# Fitting an antibody to a helix and loop of Tctex-type 1

This site on dynein light chain Tctex-type 1, from Eucestoda, posed a mixed chemical problem. A helix displayed hydrophobic side chains among charged ones, while the neighboring loop offered acidic groups and exposed backbone. A binder had to cover nonpolar surface without leaving buried polar groups unpaired.

Target sequence: MDEGEGQEQAAAFSSIEAAAVLKDTVALCLGKHEFCPCKIEQWTSGIIDQCLIQLAKLNRPFKYIVTCVIMQKNGTSLHTASSCYWDTNTDGSCTVKWENKTMYCIVTCFGLSI

Starting antibody Fv: VH: QVQLQESGPGLVAPSQSLSITCTVSGFSLTSYWVNWVRQPPGKGLEWLGMIYRSGYTYYNSALKSRLSISKDNSKSQVFLKMNSLHTDDTARYYCARSTTIGMQYWGQGTTLTVSS VL: DIVLTQSPASLSASVGETVTITCRASGNIRNQLAWYQQKQGKSPQLLVYSASNLADGVPSRFSGSGSGTQYSLKINSLQPEDFGSYYCQHVFELPLTFGGGTKLEIK

The predicted pose of the binder on its target:
């Protein structure tokens, strides 16, 4: 099961590791779809659930919060921000921005050390 | 036992393309990241890119337009391709397995000379 | 991209001396820094991860320290096998980058 043992993984949140999970999940869930208002709730829930499942499989001692925004490409812009009061040595966040021809998707993961 | 070994053409003319293969053993490419790093003669290390265990690739910002990394999990091989070579691409090319702590296992490297 | 600036670029020292190599990051990398040793003609080897943890098999005369944007590698009581080049490298975000290197030579 376990290759690399626990000593081969850093104790602090890895934005690189999290970004790979988020990016893979968004691409699998949205990769061939065009923007559809009727499917947005299903897609956002699916992306969040899959991100949480895959993050948990990393077997790291973190609590995770995942947010997902899907926006139609229609010439408008989106700005989003977050700020956290936490342990700056161990806790962290990662945001992935994905797009296709019809929509943008922004997924953020926050990891808080247990 | 974890091992990585690079093999490449050795000498290539400018404007042509590079293809280097990293053959790995002792671990699965579905469980670890593999990076490409180069080192020009007498100079420092330069990260070129990596392929994540799922197959997603990430590249050095300055070289992104010329690089392609891929793998074949069943053959335990990772591939680096680089287009439009110039003499500045002369270097020793390494593949290295990494996790969130860094690059623990490195190949011996293979030398590429770009010369007319 | 995060830029890592190592200093000094080269350093001469005698066996038994203590040396310190520094690495300054252009942004906060939250201790997600590795140090590598490269002996002449060889591949790099991981020495330190997460700023201060020694990799397996690394002698205790090596130590890493620092936080935020400032990091150091200290080598106490230099041995003949310690001469070579040293690189810092962050694993904080993509793209990964290396410092410019420090060549440690025997005096």
């Amino acid at each position: 099961m376990d290759e690399g043992e626990g000593q081969e993984q850093a104790a602090a949140f890895s934005s690189i590791e999290a970004a790979a999970v988020l990016k893979d999940t968004v691409a699998l869930c949205l990769g061939k779809h065009e923007f559809c208002p009727c499917k947005i709730e299903q897609w956002t829930s699916g992306i969040i659930d899959q991100c949480l499942i895959q993050l948990a499989k990393l077997n790291r001692p973190f609590k995770y919060i995942v947010t997902c925004v899907i926006m139609q490409k229609n010439g408008t812009s989106l700005h989003t921000a977050s700020s956290c009061y936490w342990d700056t040595n161990t806790d962290g966040s990662c945001t992935v921005k994905w797009e296709n021809k019809t929509m943008y998707c922004i997924v953020t993961c926050f990891g808080l050390s247990i | 036992q974890v091992q990585l070994q690079e093999s490449g053409p050795g000498l290539v003319a400018p404007s042509q393309s590079l293809s280097i293969t990293c053959t790995v053993s002792g671990f699965s490419l579905t469980s670890y990241w593999v990076n490409w790093v180069r080192q020009p003669p007498g100079k420092g290390l330069e990260w070129l890119g990596m392929i994540y265990r799922s197959g997603y690739t990430y590249y050095n910002s300055a070289l992104k337009s010329r690089l392609s990394i891929s793998k074949d999990n069943s053959k335990s091989q990772v591939f680096l391709k680089m287009n439009s070579l110039h003499t500045d691409d002369t270097a020793r090319y390494y593949c290295a397995r990494s996790t969130t702590i860094g690059m623990q296992y490195w190949g011996q490297g293979t030398t590429l000379t770009v010369s007319s | 991209d995060i830029v890592l600036t190592q200093s000094p670029a080269s350093l001469s020292a005698s066996v038994g001396e203590t040396v310190t190599i520094t690495c300054r990051a252009s942004g906060n990398i939250r201790n997600q820094l590795a140090w590598y040793q490269q002996k002449q003609g060889k591949s790099p080897q991981l020495l330190v991860y997460s700023a201060s943890n020694l990799a397996d098999g690394v002698p205790s005369r090596f130590s890493g320290s620092g936080s935020g944007t400032q990091y150091s590698l200290k080598i106490n009581s230099l041995q003949p096998e310690d001469f070579g080049s040293y690189y810092c490298q962050h694993v904080f975000e993509l793209p990964l980058t290396f410092g410019g290197g420090t060549k440690l030579e025997i005096k």

Antibody residues are marked HC (heavy chain) or LC (light chain) and numbered sequentially along each chain; unmarked residues belong to the target. All structures and binding effects were computed, and none was tested experimentally. Each round altered the template, meaning the best design so far.

## Round 1: HC T100V and LC L94Y

Given HC T100V and LC L94Y, the model expected greatly diminished binding. In CDR-H3, HC T100 had hydrogen-bonded to target Q9 and the A10 backbone while resting against S14 and E17. LC L94 had contacted I16. The variant could not be placed reliably. Valine keeps threonine's shape but lacks its hydroxyl, suggesting a cost in hydrogen bonding.

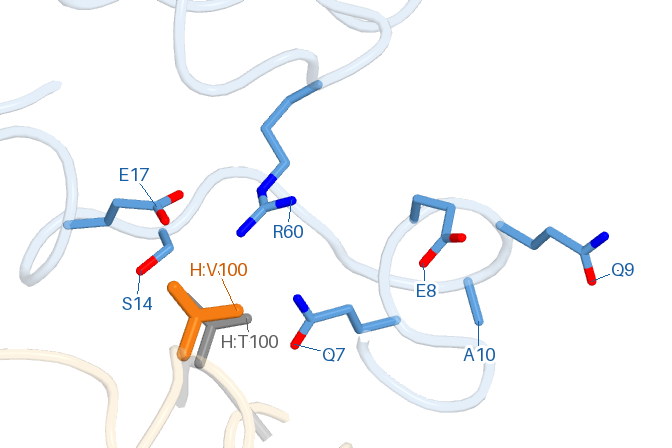
HC T100V is shown near target Q9, A10, S14 and E17, with the old side chain gray, the new one orange and target residues blue. Here and below, any dashes link polar atoms that lie close in one sampled model; a bond that most other predictions lack is treated as absent in the text.

## Round 2: HC Q104M, LC V91Q and LC L94Y

What HC Q104M, LC V91Q and LC L94Y did to predicted binding was strengthen it greatly. In CDR-L3, LC Q91 packed against target I16, which valine had only grazed. LC Y94 kept its predecessor's contact with I16 and added a hydrogen bond to that residue's backbone. HC position 104 stayed marginal to E8. Elsewhere, HC T99 settled against E8 and LC Q32 bonded to S15.

Fuller enclosure of I16 plausibly helped, although no change was isolated. The presence of LC L94Y here also pointed to HC T100V as the likelier liability in round 1. This design became the template.

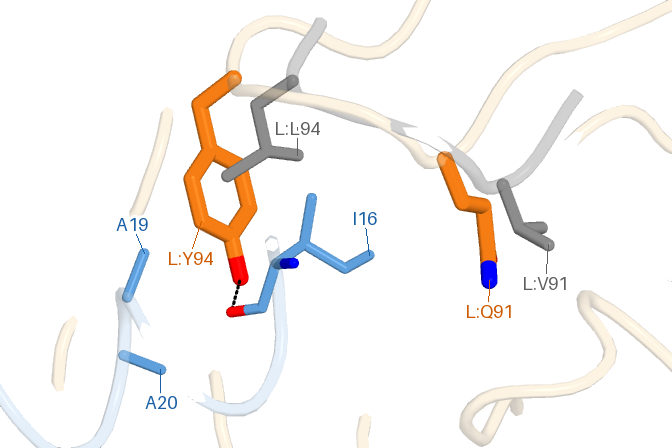
LC L94Y and LC V91Q are shown with target I16, A19 and A20.

## Round 3: HC T100Q and LC Q32M

Incorporating HC T100Q and LC Q32M was predicted to reduce affinity sharply. No dependable pose emerged. Glutamine is polar but may have been too long to reproduce the bonds of HC T100, and methionine lacked the amide of LC Q32, which had been hydrogen-bonded to target S15.

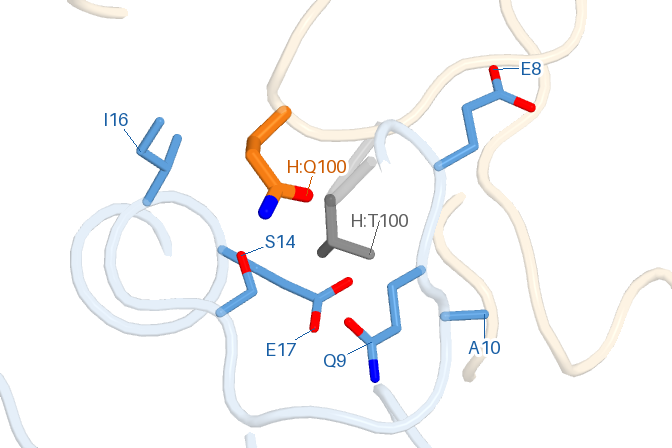
HC T100Q is shown with target Q9, A10, S14 and E17.

## Round 4: HC Y56A and HC Y58F

With HC Y56A and HC Y58F, the model expected improved binding. In CDR-H2, alanine gave up the packing of HC Y56 against target K23 and D24, while HC F58 reached K23 as well as A20. HC Y52 gained contact with E17 and V21, and the HC T57 backbone bonded to K23, although LC Q32 lost its bond to S15.

Removing bulk may have let this loop sit closer to the helix. Both changes entered the template.

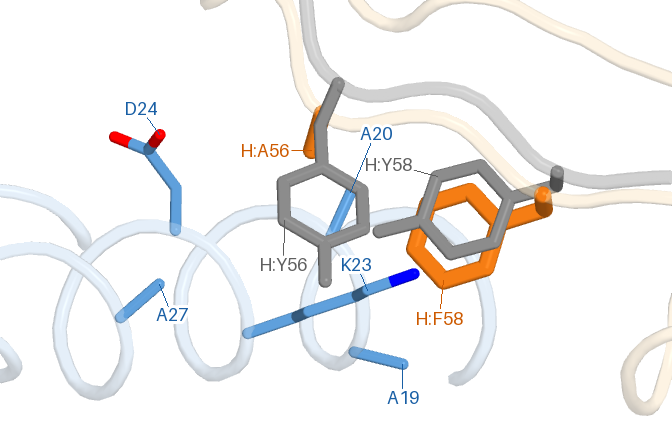
HC Y56A and HC Y58F are shown with target A20, K23 and D24.

## Round 5: HC W33R and HC Y105K

The computed effect of HC W33R and HC Y105K was to weaken binding greatly. In CDR-H1, HC W33 had lain against target I16 and E17; arginine instead formed a salt bridge with E17. HC K105 lost tyrosine's faint contact with E8. An ion pair, which competes with water, apparently could not replace the broad indole surface. The template was retained.

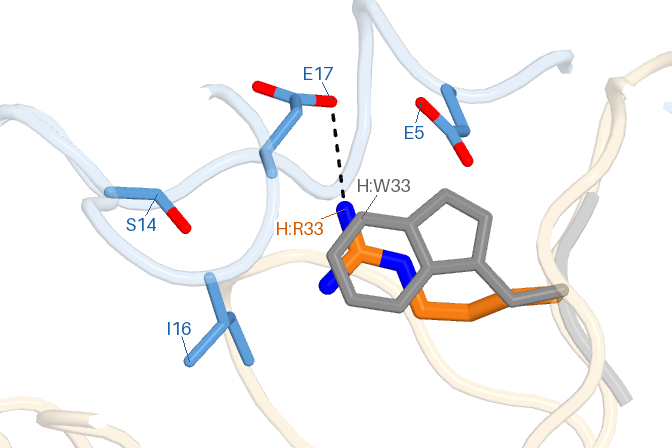
HC W33R is shown with target I16 and E17.

## Round 6: HC T99Y, HC T100Y and LC Q32L

Introducing HC T99Y, HC T100Y and LC Q32L cut predicted affinity severely. Both threonines had hydrogen-bonded to the target loop at E8 to A10, whereas LC Q32 had only brushed A12 and F13. The variant's placement was uncertain, but tyrosine rings may have crowded a space suited to short side chains.

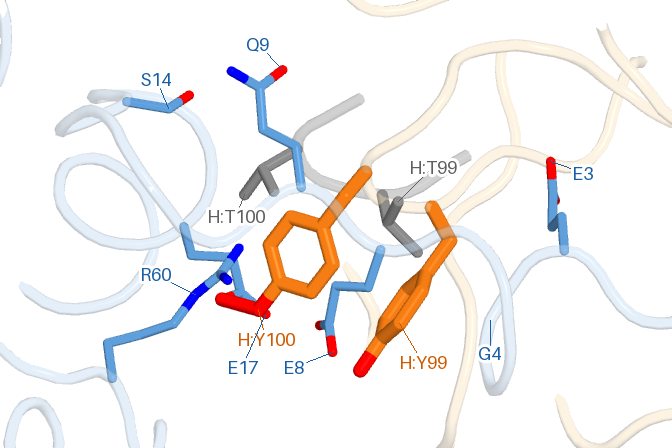
HC T99Y and HC T100Y are shown with target E8, Q9, S14 and E17.

## Round 7: HC T57Y and LC E93R

Given HC T57Y and LC E93R, the model expected much poorer binding. HC position 57 kept its hydrogen bond to target K23, made through the antibody backbone, and LC position 93 remained at the fringe near I16. These contacts did not explain the loss.

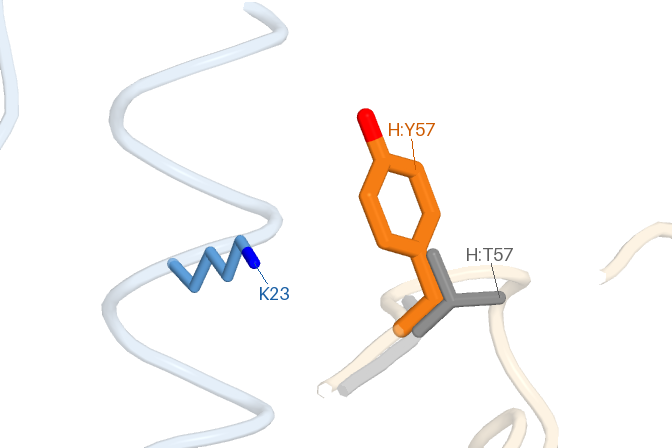
HC T57Y is shown with target K23.

## Round 8: HC T100A and LC L96S

What HC T100A and LC L96S did to modeled binding was weaken it markedly. Alanine lost the hydrogen bonds to target Q9 and A10, and serine lost leucine's packing against I16. New contacts from HC Y52 to E17 and LC Y94 to A19 seemingly could not offset thinner coverage of both loop and helix.

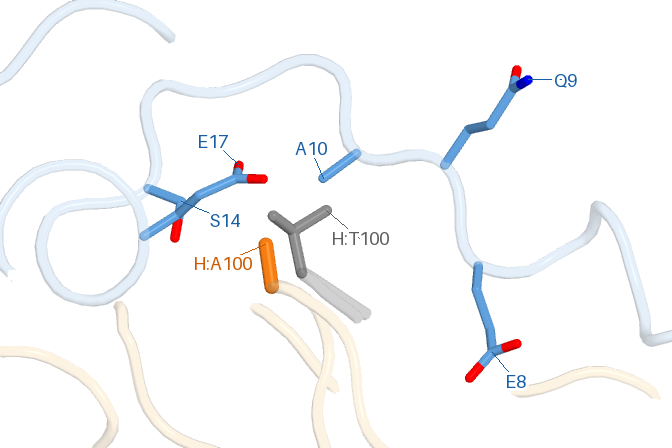
HC T100A is shown with target Q9, A10 and S14.

## Round 9: HC F58M and HC R97K

Incorporating HC F58M and HC R97K was expected to reduce affinity greatly. In a shifted pose, methionine lay against target A19 instead of A20 and K23. Lysine, though still positive, lost the salt bridge between HC R97 and E8. Preserving hydrophobicity and charge appeared insufficient, perhaps because the ring's shape or arginine's reach mattered too.

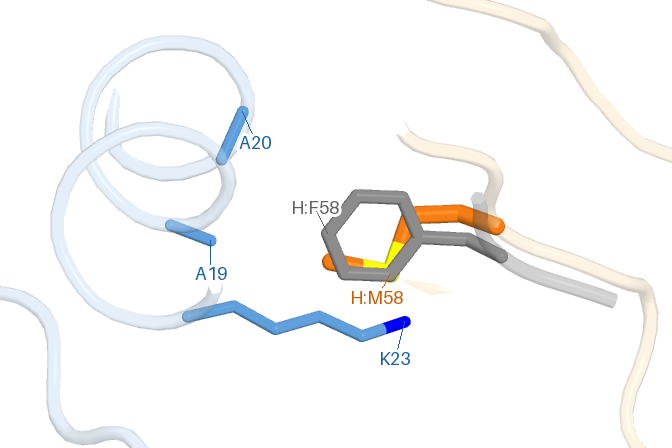
HC F58M is shown with target A19, A20 and K23.

## Round 10: HC Y32D, HC F58I and HC Y105M

With HC Y32D, HC F58I and HC Y105M, the model anticipated far weaker binding. HC Y32 had rested on target G4 and E5 and bonded to the E5 backbone. No reliable complex resulted. Aspartate may have been repelled by this acidic loop, while isoleucine removed the ring beside A20 and K23.

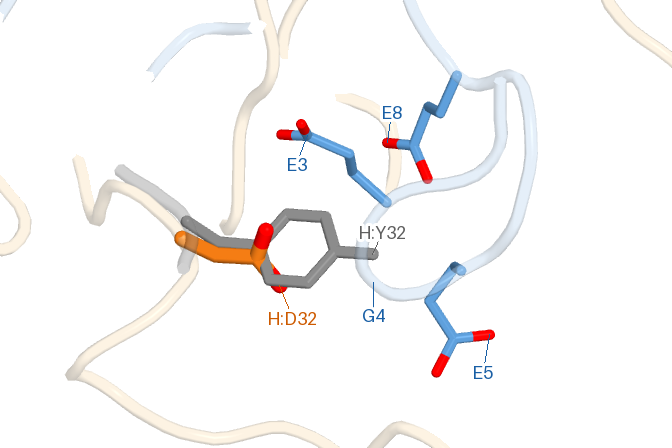
HC Y32D is shown near target E3, G4, E5 and E8, with the variant laid onto the earlier design's pose.

## Round 11: HC Y32E and HC T100G

The predicted effect of HC Y32E and HC T100G was a large weakening of binding. Glutamate found no lasting partner, again consistent with charge repulsion. Glycine bonded through its backbone to target S14 but lost the links to Q9 and A10. The pose shifted, and HC W33 slipped off I16.

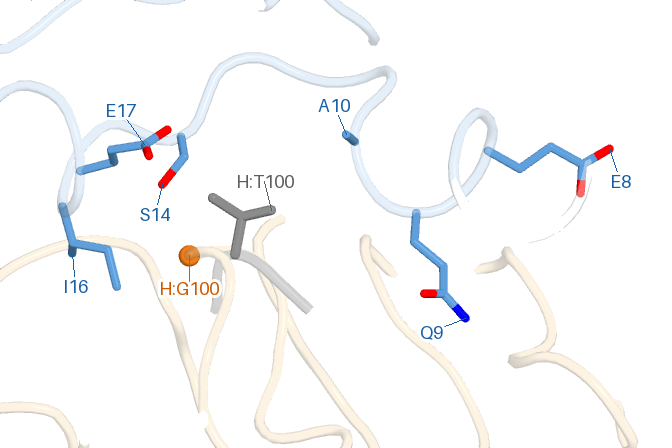
HC T100G is shown with target Q9, A10 and S14.

## Round 12: HC G26H, HC W33V and HC Y105K

Introducing HC G26H, HC W33V and HC Y105K lowered computed affinity steeply. The binding geometry was unresolved. Of the replaced residues, only HC W33 had made substantial contact, so valine's small surface beside target I16 and E17 was a plausible cause. However, HC Y105K had also accompanied the tryptophan change in round 5 and could not be excluded.

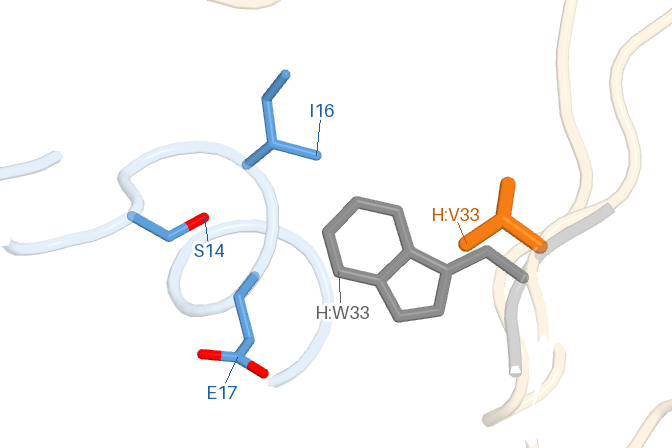
HC W33V is shown with target S14, I16 and E17.

## Round 13: HC T100N and HC I101R

Given HC T100N and HC I101R, the model expected greatly diminished binding. Asparagine did not reproduce threonine's hydrogen bonds, and arginine merely skimmed target G6 and Q7, whereas isoleucine had packed along E8, Q9 and A10. As the pose shifted, HC T99 lost E8 and HC R97 exchanged it for D2. CDR-H3 seemed to have fallen out of register with the loop.

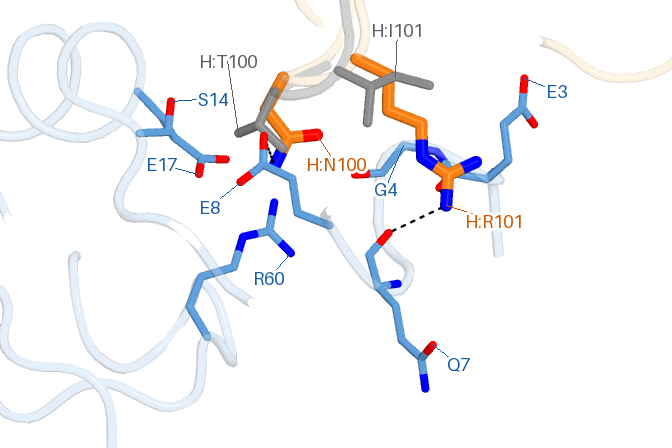
HC T100N and HC I101R are shown with target Q7, E8, S14 and E17.

## Round 14: HC Y52R and HC I101V

What HC Y52R and HC I101V did to predicted binding was weaken it severely. HC Y52 had covered target E17, A20 and V21; in a different pose, arginine bonded to the R60 backbone. The shorter HC V101 retained only E8. A charged side chain probably suited that largely nonpolar helical patch less well than a ring.

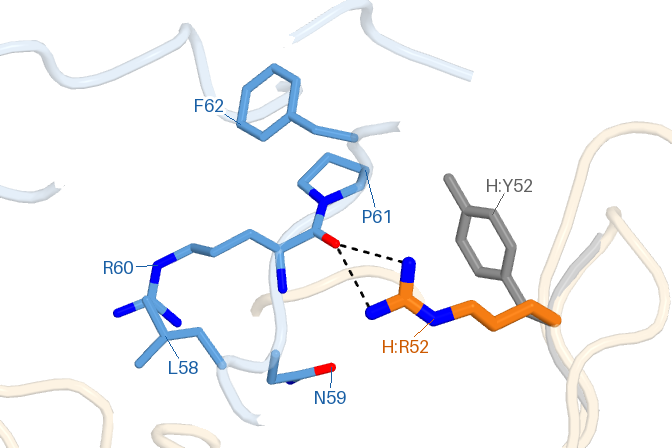
HC Y52R is shown near target N59, R60 and P61, with the old binder laid onto the new pose.

## Round 15: HC Y32H, HC F58L and HC T100V

Incorporating HC Y32H, HC F58L and HC T100V was predicted to reduce affinity sharply. The model settled on no trustworthy pose. Although each change looked conservative, together they altered the partners of target E5, K23 and Q9, possibly loosening separate parts of the interface at once.

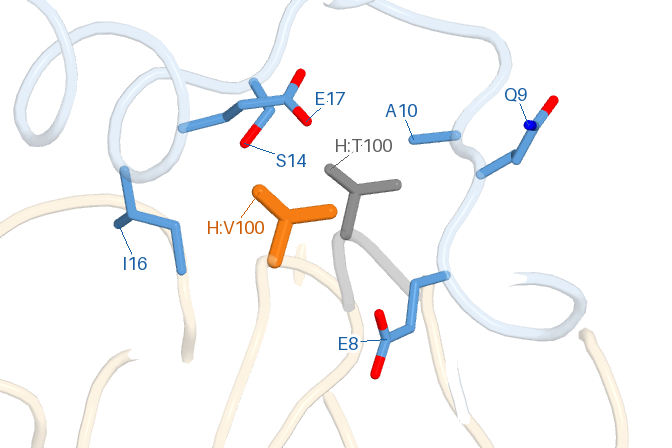
HC T100V is shown with target Q9, A10, S14 and E17.

## Round 16: HC R53L and LC Q91D

With HC R53L and LC Q91D, expected binding was much weaker. The antibody adopted another pose, in which HC L53 contacted target D24; arginine had only grazed L58. LC D91 formed a salt bridge with K57 in place of glutamine's packing on I16. The cost of burying a carboxylate beside I16 may have disfavored the earlier arrangement.

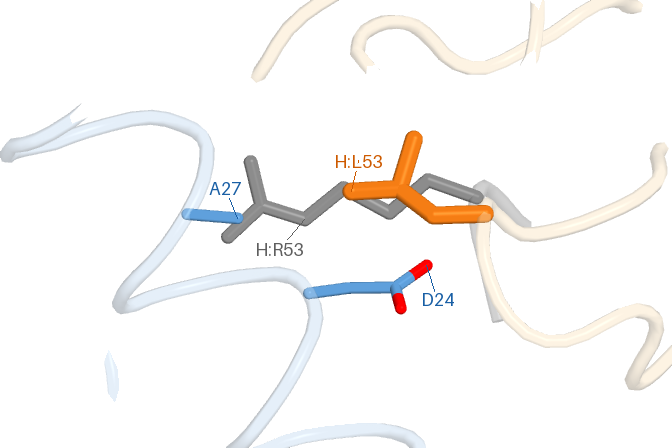
HC R53L is shown near target D24 and A27, with the old binder laid onto the new pose.

## Round 17: HC T100L and LC Y94L

The modeled effect of HC T100L and LC Y94L was to weaken binding greatly. Both leucines preserved packing, against target S14 and E17 and against I16, respectively. However, the hydrogen bonds from both positions disappeared and the pose shifted, suggesting that nonpolar contact alone was inadequate.

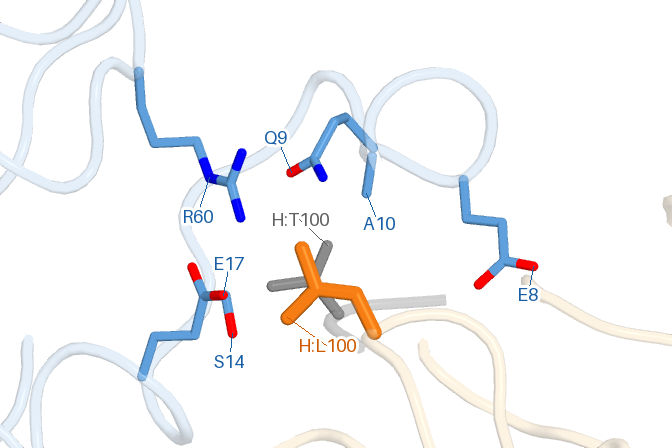
HC T100L is shown with target Q9, A10, S14 and E17.

## Round 18: HC Y32T, HC T100I and LC Y94F

Introducing HC Y32T, HC T100I and LC Y94F greatly reduced predicted affinity. HC T32 lost contact with target G4 and E5. HC I100 and LC F94 still packed against the target but made no hydrogen bonds, and E8 lost its polar links to HC R97 and HC T99. The missing hydroxyls and lost HC Y32 ring could all have contributed.

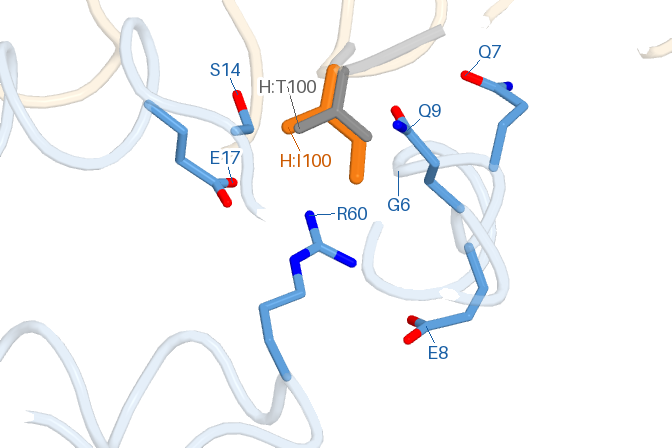
HC T100I is shown with target E8, Q9, S14 and E17.

## The resulting design

The best design was the template from round 4, carrying HC Y56A, HC Y58F, HC Q104M, LC V91Q and LC L94Y. Its predicted binding was far better than that of the starting antibody, and its interface was modeled with moderate confidence.

Final sequence: VH: QVQLQESGPGLVAPSQSLSITCTVSGFSLTSYWVNWVRQPPGKGLEWLGMIYRSGATFYNSALKSRLSISKDNSKSQVFLKMNSLHTDDTARYYCARSTTIGMMYWGQGTTLTVSS VL: DIVLTQSPASLSASVGETVTITCRASGNIRNQLAWYQQKQGKSPQLLVYSASNLADGVPSRFSGSGSGTQYSLKINSLQPEDFGSYYCQHQFEYPLTFGGGTKLEIK

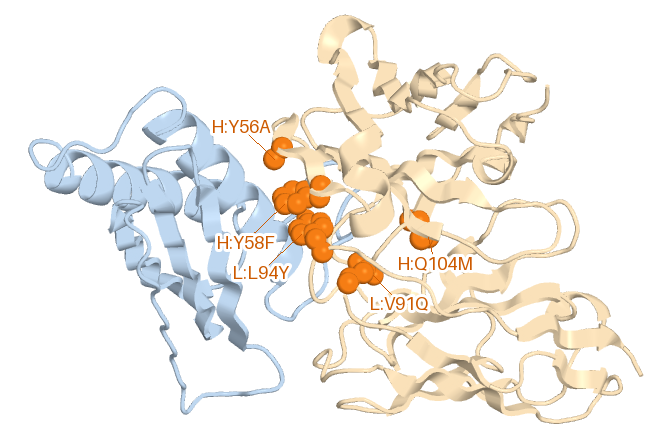
The final complex is shown with the target pale blue, the binder pale orange and side chains that differ from the start as orange spheres.

## What this target wants from a binder

Because changes always came in groups, preferences at single positions remained inferences. Along the helix, the predictions favored aromatic surfaces at HC W33, HC Y52 and HC F58, with a small residue at HC position 56. They also favored surrounding target I16 with uncharged side chains: LC Q91, LC L96 and the hydrogen-bonding LC Y94. The backbones of HC T57 and LC F92 secured K23 and S15.

Along the acidic loop, the predictions favored the ring of HC Y32, the salt bridge from HC R97 to E8, aliphatic packing from HC I101, and the short, hydroxyl-bearing HC T99 and HC T100. Every variant that replaced HC T100 fared far worse, whether the substitute was smaller, larger, nonpolar or an amide.

The predictions argued against acidic residues facing the loop, charges against the helix's nonpolar patches, and trading hydrogen bonds for hydrophobic bulk.